# Fitting a nanobody to an Mth938-like domain

The surface that this nanobody covered on the Mth938-like domain-containing protein from Profftella combined exposed strands with the face of a helix. Much of it was hydrophobic, with acidic and basic side chains among the nonpolar ones.

Target sequence: MELKKIINTKHQTIVAYTNYGVKFRNGIFYTKSFLVSPEIDPIFWSINKYNFLTKKDFIHISKFNPSVVILGTGNIQHFIHPKLTYILTQKNIGIECMNNQAACRTYNILVSDDIKAMLALILD

Starting nanobody: EVQLVESGGGVVQPGGSLRLSCVASRISFGFILMAWYRQTPGNQRDWLATILSSGFKSYADSVKGRFTVSRDNAKNTVYLQMNSLRPEDTALYYCRDRFDDYWGQGTLVTVSS

The predicted pose of the binder on its target:
Amino acid sequence: MELKKIINTKHQTIVAYTNYGVKFRNGIFYTKSFLVSPEIDPIFWSINKYNFLTKKDFIHISKFNPSVVILGTGNIQHFIHPKLTYILTQKNIGIECMNNQAACRTYNILVSDDIKAMLALILD
Amino acid sequence: EVQLVESGGGVVQPGGSLRLSCVASRISFGFILMAWYRQTPGNQRDWLATILSSGFKSYADSVKGRFTVSRDNAKNTVYLQMNSLRPEDTALYYCRDRFDDYWGQGTLVTVSS
């Protein structure tokens, strides 16, 4: 009897968020900032605070060509000036900024709906 | 807790248009991720469209090009503009807060001559 199918190993979903890190369904725990999408494993991201973000970060993110980027800016939501994210707008890539807990939850929901989301999570 | 109230349903001829509204109340942390669904008797609820707080939108293939989702954050309201309606669009239409997982009670749309 099969009670649950776990055949789609490309969907990277988050099972726990704390102020110190994020646990994925495969059991791996990340304590540093990362980028993730359903098609890639978490990639280390050297940014540890929202105010160190530059245009280069968003140019890099844009090359993965997601439909929408969910940006977790830390424990609370911080404003990200549109001049930094302009490359995403040019490519019709959505951008949502929110606190990290909301970002992880939003990412999981979008993935479950087969929306091509990328989570960019800033951990301090 | 979030409460969702849909409105704007009614009877319309094929080829016609309707605009549905979904007003959310008691939103402390909900309204980030809203969606529209529809249901015919004896069937599961079918996803139609999703809208995020920034205005990012995604549509089911069956309604793409005919339906448009939008939002007015000041009024805590999500809209579904339905154009070029067909008899097969006859259904109960629901809005849903996906973030907090609340459903409205639905509004009936009937497309017939």

Residues are numbered sequentially along each chain, without an antibody numbering scheme. At the start, the binder's CDR2 lay against target V68, E96, L110 and I115, while CDR1 and CDR3 met the helix running through A102, R105 and I109. Each candidate was built from the best design so far, the incumbent, and compared with it. All structures and binding effects described here were computed, and none was measured in a laboratory.

## 1. F56I and S58D

In CDR2, binder F56 rested on target S67, V68 and I115, and S58 also touched I115. Replacing both was predicted to diminish binding greatly. I56 met V68, G94 and E96, while D58 had no stable partner. Both had left I115, whose nonpolar side chain probably made a poor neighbour for aspartate.

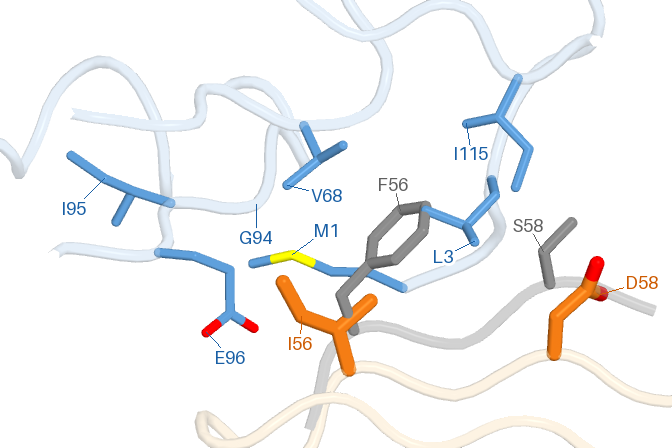
F56I and S58D near target V68, G94, E96 and I115, with old side chains in gray, new ones in orange and target residues in blue. Throughout, dashed lines are the polar contacts of just the one model drawn; a bond that most other predictions lack is treated as absent in the text.

## 2. I32Q and L52Q

Binder I32 in CDR1 grazed target A102 and T106, while L52 in CDR2 lay against E96 and L110. The calculation strongly disfavored the two glutamines. No reliable pose emerged, though a polar amide plausibly suited the hydrophobic surroundings of L52 badly.

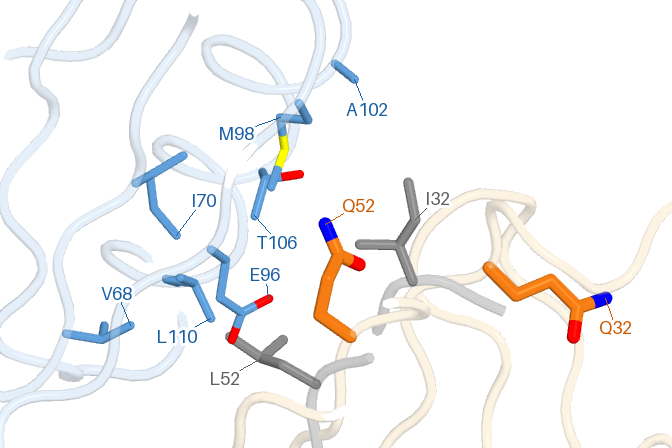
L52Q and I32Q near target E96, A102, T106 and L110.

## 3. F99Y and D100M

In CDR3, binder F99 contacted target A102 and R105, with a backbone hydrogen bond to R105, which D100 only brushed. The pair was predicted to be neutral. Y99 reproduced the phenylalanine's contacts and M100 made no lasting ones, suggesting that the added hydroxyl changed little.

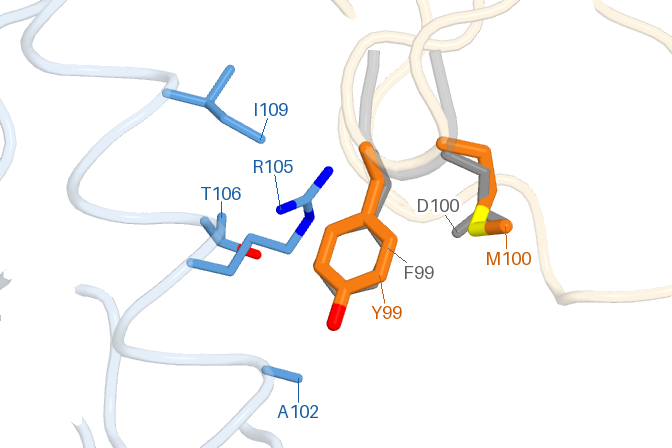
F99Y and D100M near target A102 and R105.

## 4. F99M

This candidate replaced only the binder ring lying on target A102 and R105. Predicted binding was essentially unchanged. M99 kept the backbone bond and touched R105 and T106, while binder F29 also reached R105. A flexible nonpolar chain could apparently stand in for the ring.

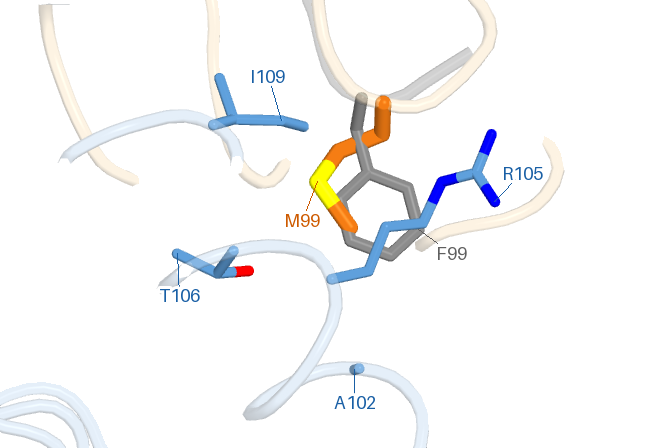
F99M beside target A102, R105 and T106.

## 5. L33M and F56M

Binder L33 in CDR1 sat on target I109 and L110, and F56 covered S67, V68 and I115. The two methionines brought a large predicted loss. The complex could not be modelled with confidence, so neither could be singled out, but keeping both positions hydrophobic seemed insufficient.

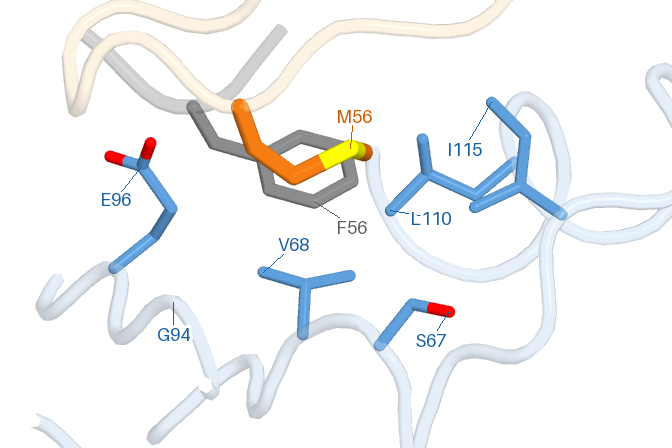
F56M near target S67, V68 and I115.

## 6. T50N and R98W

Binder T50 in CDR2 touched target I115, while R98 in CDR3 leaned on I109 and formed a salt bridge with D113. These substitutions were predicted to be highly deleterious, and the pose was uncertain. Tryptophan cannot replace arginine's positive charge, a likely cost, though asparagine may also have suited I115 poorly.

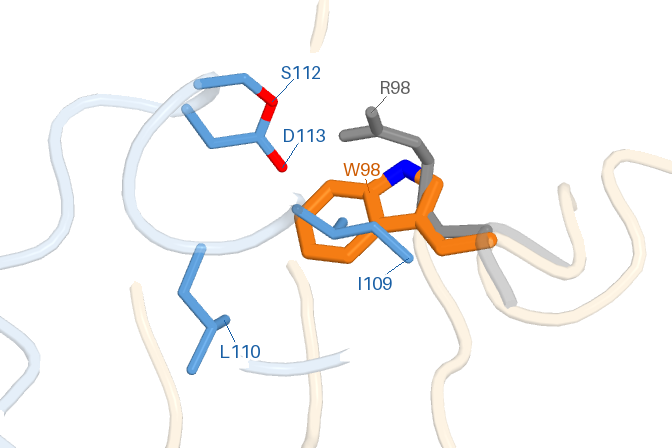
R98W overlaid on the incumbent's pose, near target I109 and D113.

## 7. D100W

Binder D100 made only glancing contact with target R105. The calculation was indifferent to tryptophan here. W100 scarcely reached R105 either, suggesting that this position lay at the fringe of the interface.

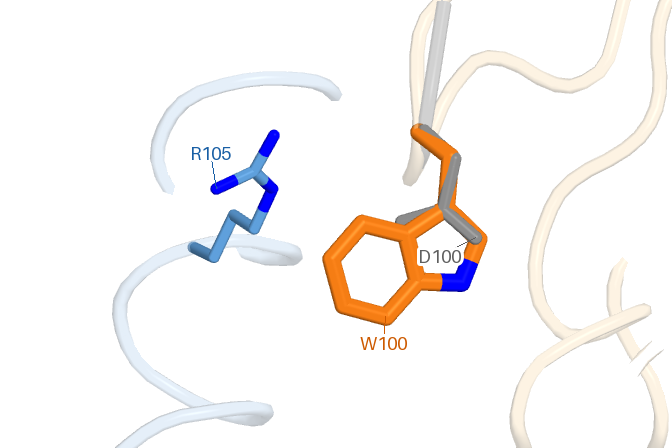
D100W beside target R105.

## 8. F99I

Isoleucine replaced the binder phenylalanine that contacted target A102 and R105. This was predicted to diminish binding sharply. I99 touched only T106, as binder L33 now did too, and the backbone bond to R105 disappeared. Isoleucine branches right beside the backbone, which may have prevented the fit that methionine managed.

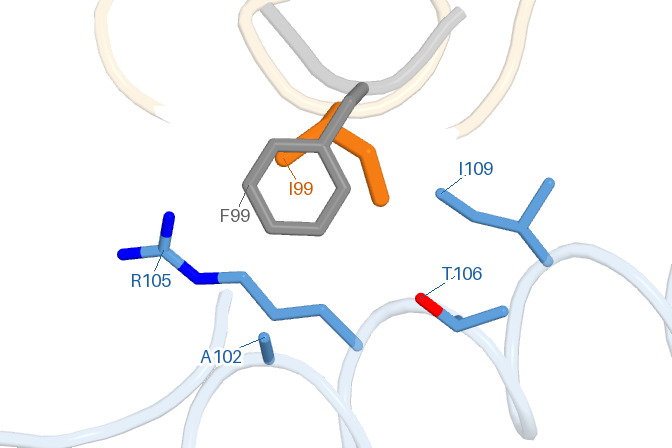
F99I near target A102, R105 and T106.

## 9. F56W and F99D

Both binder rings changed: F56 on target S67, V68 and I115, and F99 on A102 and R105. The result was a predicted loss. W56 traded I115 for G94, binder L52 left L110, and D99 found no steady contact. Despite the positive charge on R105, position 99 seemed to need nonpolar bulk more than an acid.

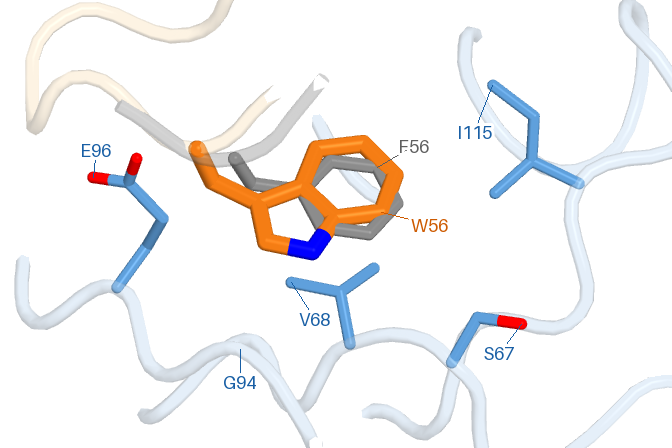
F56W near target S67, V68, G94 and I115.

## 10. S54G and F56I

Binder S54 in CDR2 hydrogen-bonded to target E96 through both backbone and side chain, while F56 lay on S67, V68 and I115. The calculation disfavored this pair. G54 retained only the backbone bond, and I56 shifted to L3, G94 and E96. Either the missing hydroxyl or the missing ring could have been responsible.

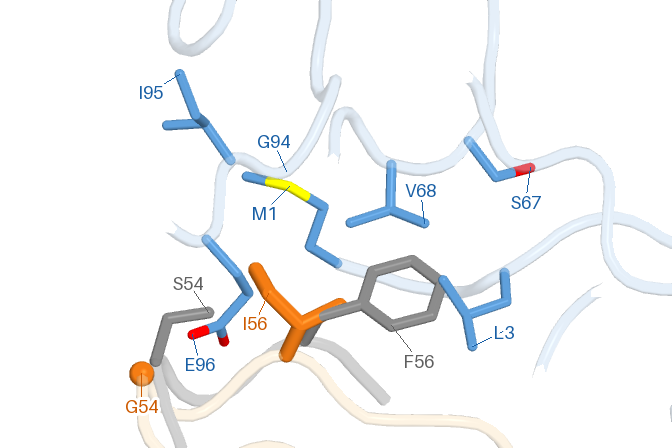
F56I and S54G near target L3, G94 and E96.

## 11. L52H

Histidine replaced binder L52, which lay against target E96 and L110. A large loss was predicted, with no dependable pose. This single substitution showed how sensitive the position was, perhaps because a rigid, polar ring fitted poorly among target V68, I70 and L110.

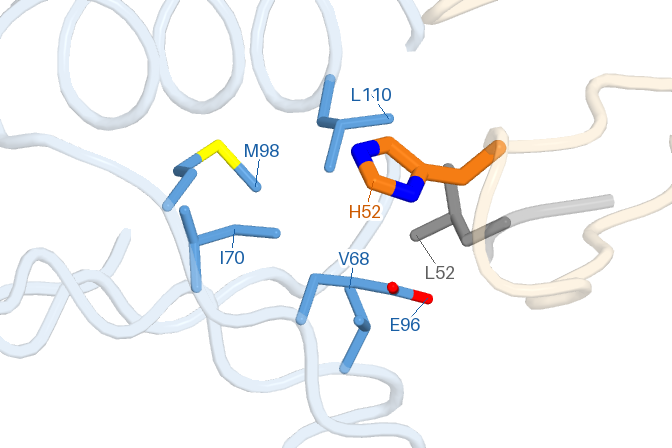
L52H near target V68, I70, E96 and L110.

## 12. S53I and S54R

Both binder serines in CDR2 made hydrogen bonds to target E96. Replacing them was predicted to boost binding, and this candidate became the incumbent.

I53 only skimmed E96, but R54 lay against it and kept the backbone bond. Binder G55 and F56 gained their own backbone bonds to E96, and F56 now packed against it too. The loop had apparently settled more closely onto the target strand. Arginine's charge may have helped, although no salt bridge appeared and neither substitution was tested alone.

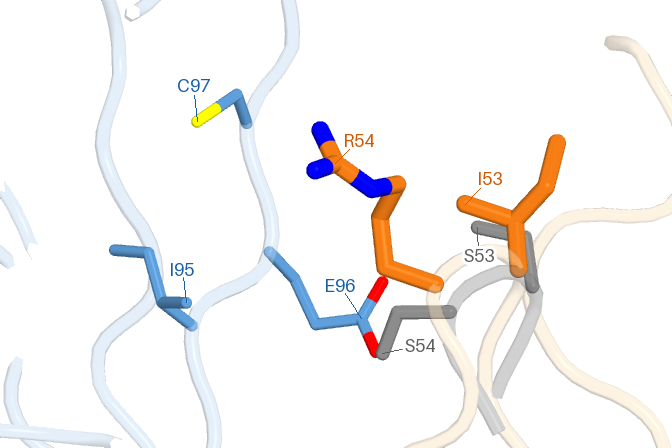
S54R and S53I beside target I95, E96 and C97.

## 13. F56W

Binder F56 now covered target S67, V68, E96 and I115. Enlarging it was predicted to be neutral. W56 kept the last three contacts and the backbone bond to E96, and hydrogen-bonded to the backbone of S67. Binder L33 gained T106, but L52 lost L110 and S58 lost I115, so the changes may have cancelled. This tolerance pointed to F99D as the likelier liability in candidate 9.

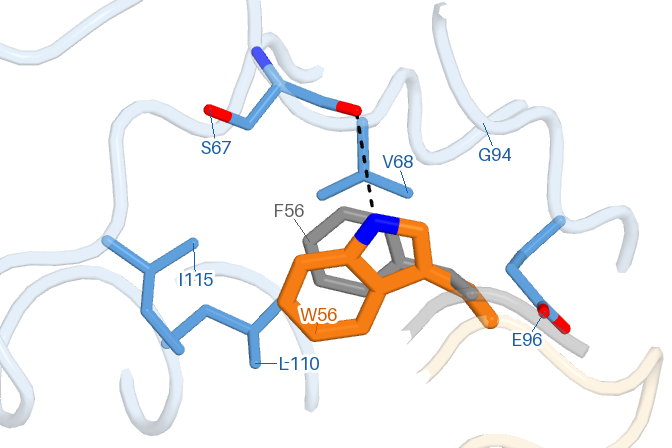
F56W near target S67, V68, E96 and I115.

## 14. I32F and F99V

Binder I32 lightly touched target M98, A102 and T106, while F99 rested on A102 and R105. The pair was predicted to be strongly deleterious. F32 packed against M98, but V99 offered only a backbone bond to R105. Valine branches like isoleucine and probably shared its difficulty, though F32 may have contributed.

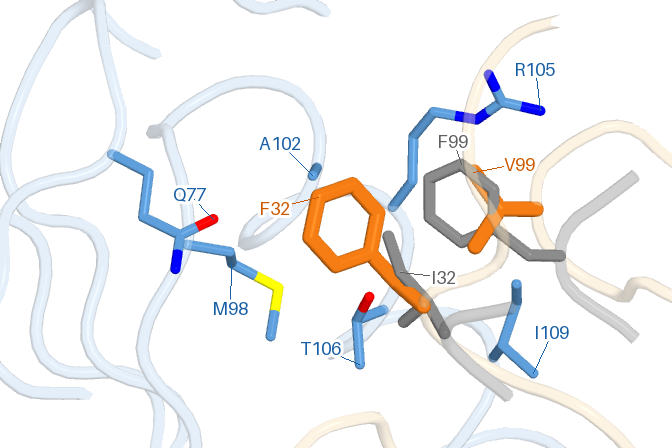
F99V and I32F near target M98, A102 and R105.

## 15. L52H

Binder L52 still contacted target E96 and L110 when histidine was tried in the altered CDR2. The calculation heavily disfavored it, again without a trustworthy pose. The loop's added hydrogen bonds apparently could not make up for losing the leucine.

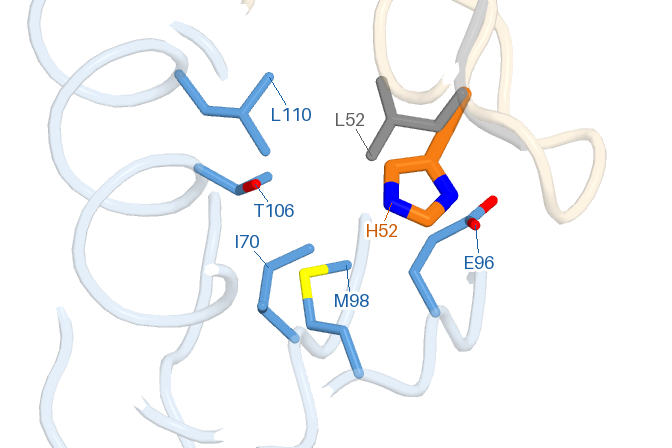
L52H overlaid on the incumbent's pose, near target E96, M98 and L110.

## 16. F99L and D100Y

Binder F99 lay on target A102 and R105, while D100 had no consistent contact. These substitutions were predicted to be beneficial, giving a new incumbent.

L99 packed against R105 and T106 and made a backbone bond to R105, which Y100 merely brushed. Binder L52 moved from L110 to T106. Leucine branches farther from the backbone than isoleucine or valine, which may have let it nestle against the helix, but the pair did not isolate its effect.

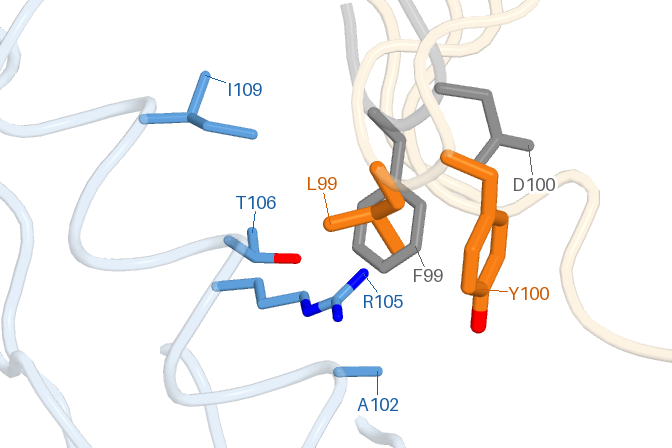
F99L and D100Y near target R105 and T106.

## 17. R54G and L99A

Binder R54 leaned on target E96, and L99 on R105 and T106. Shortening both was predicted to diminish binding. G54 and A99 kept their backbone bonds but lost their packing, suggesting that side-chain contact mattered at one or both positions.

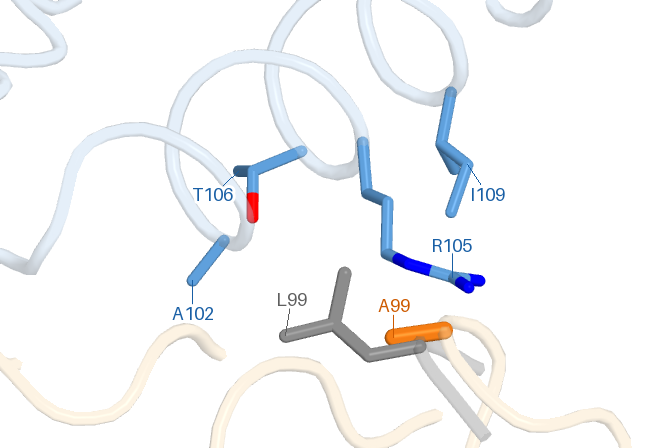
L99A near target R105 and T106.

## 18. F29G

Binder F29 in CDR1 had no steady contact with the target. Removing its side chain produced a predicted gain, and this candidate took over as incumbent. G29 made no steady contact either, so contacts did not explain the result. Glycine may have let the loop adopt a more favorable shape.

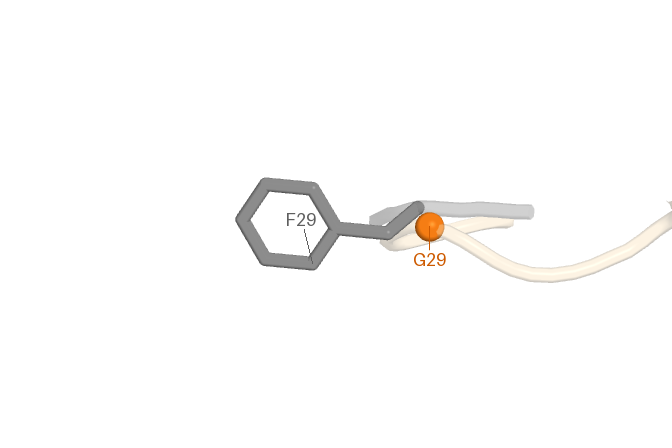
F29G, with no target residue near enough to be drawn.

## 19. L99F

Binder L99 now touched target A102, R105 and T106. Restoring phenylalanine was predicted to be deleterious, so the leucine stayed.

F99 contacted A102 and R105, with a backbone bond to R105, but missed T106. Binder T50 and S58 gained I115, while I32 lost M98, L52 lost T106 and I53 lost its backbone bond to E96. The ring seemed to shift the whole binder, and this single substitution supported a role for leucine in candidate 16.

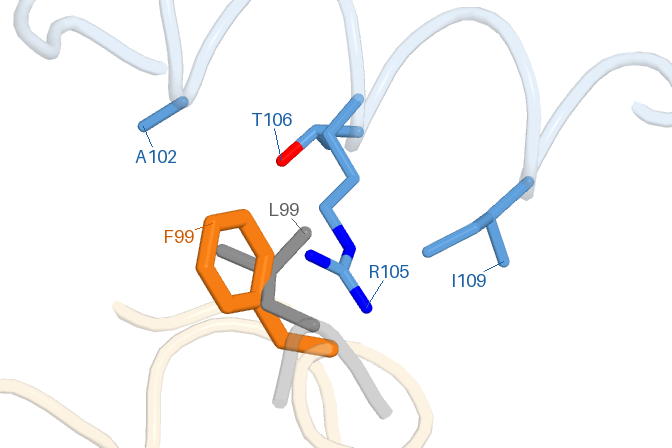
L99F beside target A102, R105 and T106.

## The resulting design

Candidate 18 was the best overall, carrying F29G, S53I, S54R, F99L and D100Y. It had a confidently modelled interface and was predicted to bind far better than the starting nanobody.

Final sequence: EVQLVESGGGVVQPGGSLRLSCVASRISGGFILMAWYRQTPGNQRDWLATILIRGFKSYADSVKGRFTVSRDNAKNTVYLQMNSLRPEDTALYYCRDRLYDYWGQGTLVTVSS

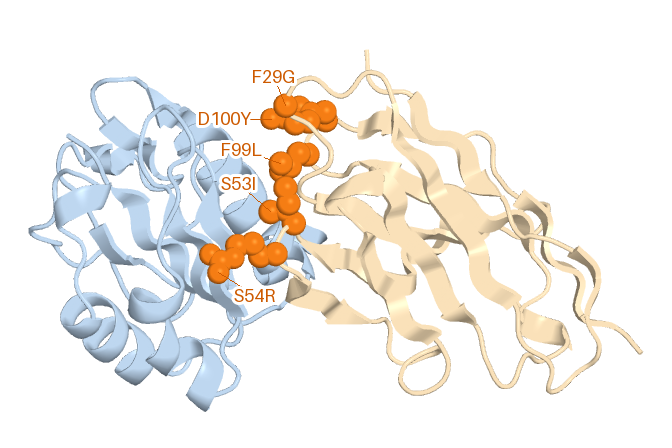
The final complex, with the target in pale blue, the binder in pale orange and side chains that differ from the start as orange spheres.

## What this target wants from a binder

On the strands, the predictions favored a CDR2 that made backbone hydrogen bonds to target E96 from binder positions 53 to 56, achieved with I53 and R54 together. They favored leucine at 52 and an aromatic ring at 56 over target V68 and I115.

On the helix, they favored leucine at binder 99 against target A102, R105 and T106. The best design also kept L33 on target I109, I32 on M98, and R98 paired with D113, although these were only ever changed in pairs. Away from the main contacts, position 100 was permissive and glycine was preferred to phenylalanine at 29.

The clearest things to avoid were histidine at binder 52 and isoleucine at 99. Paired substitutions also cast doubt on glutamine at 52, nonaromatic residues at 56, loss of the charge at 98, and valine, alanine or aspartate at 99.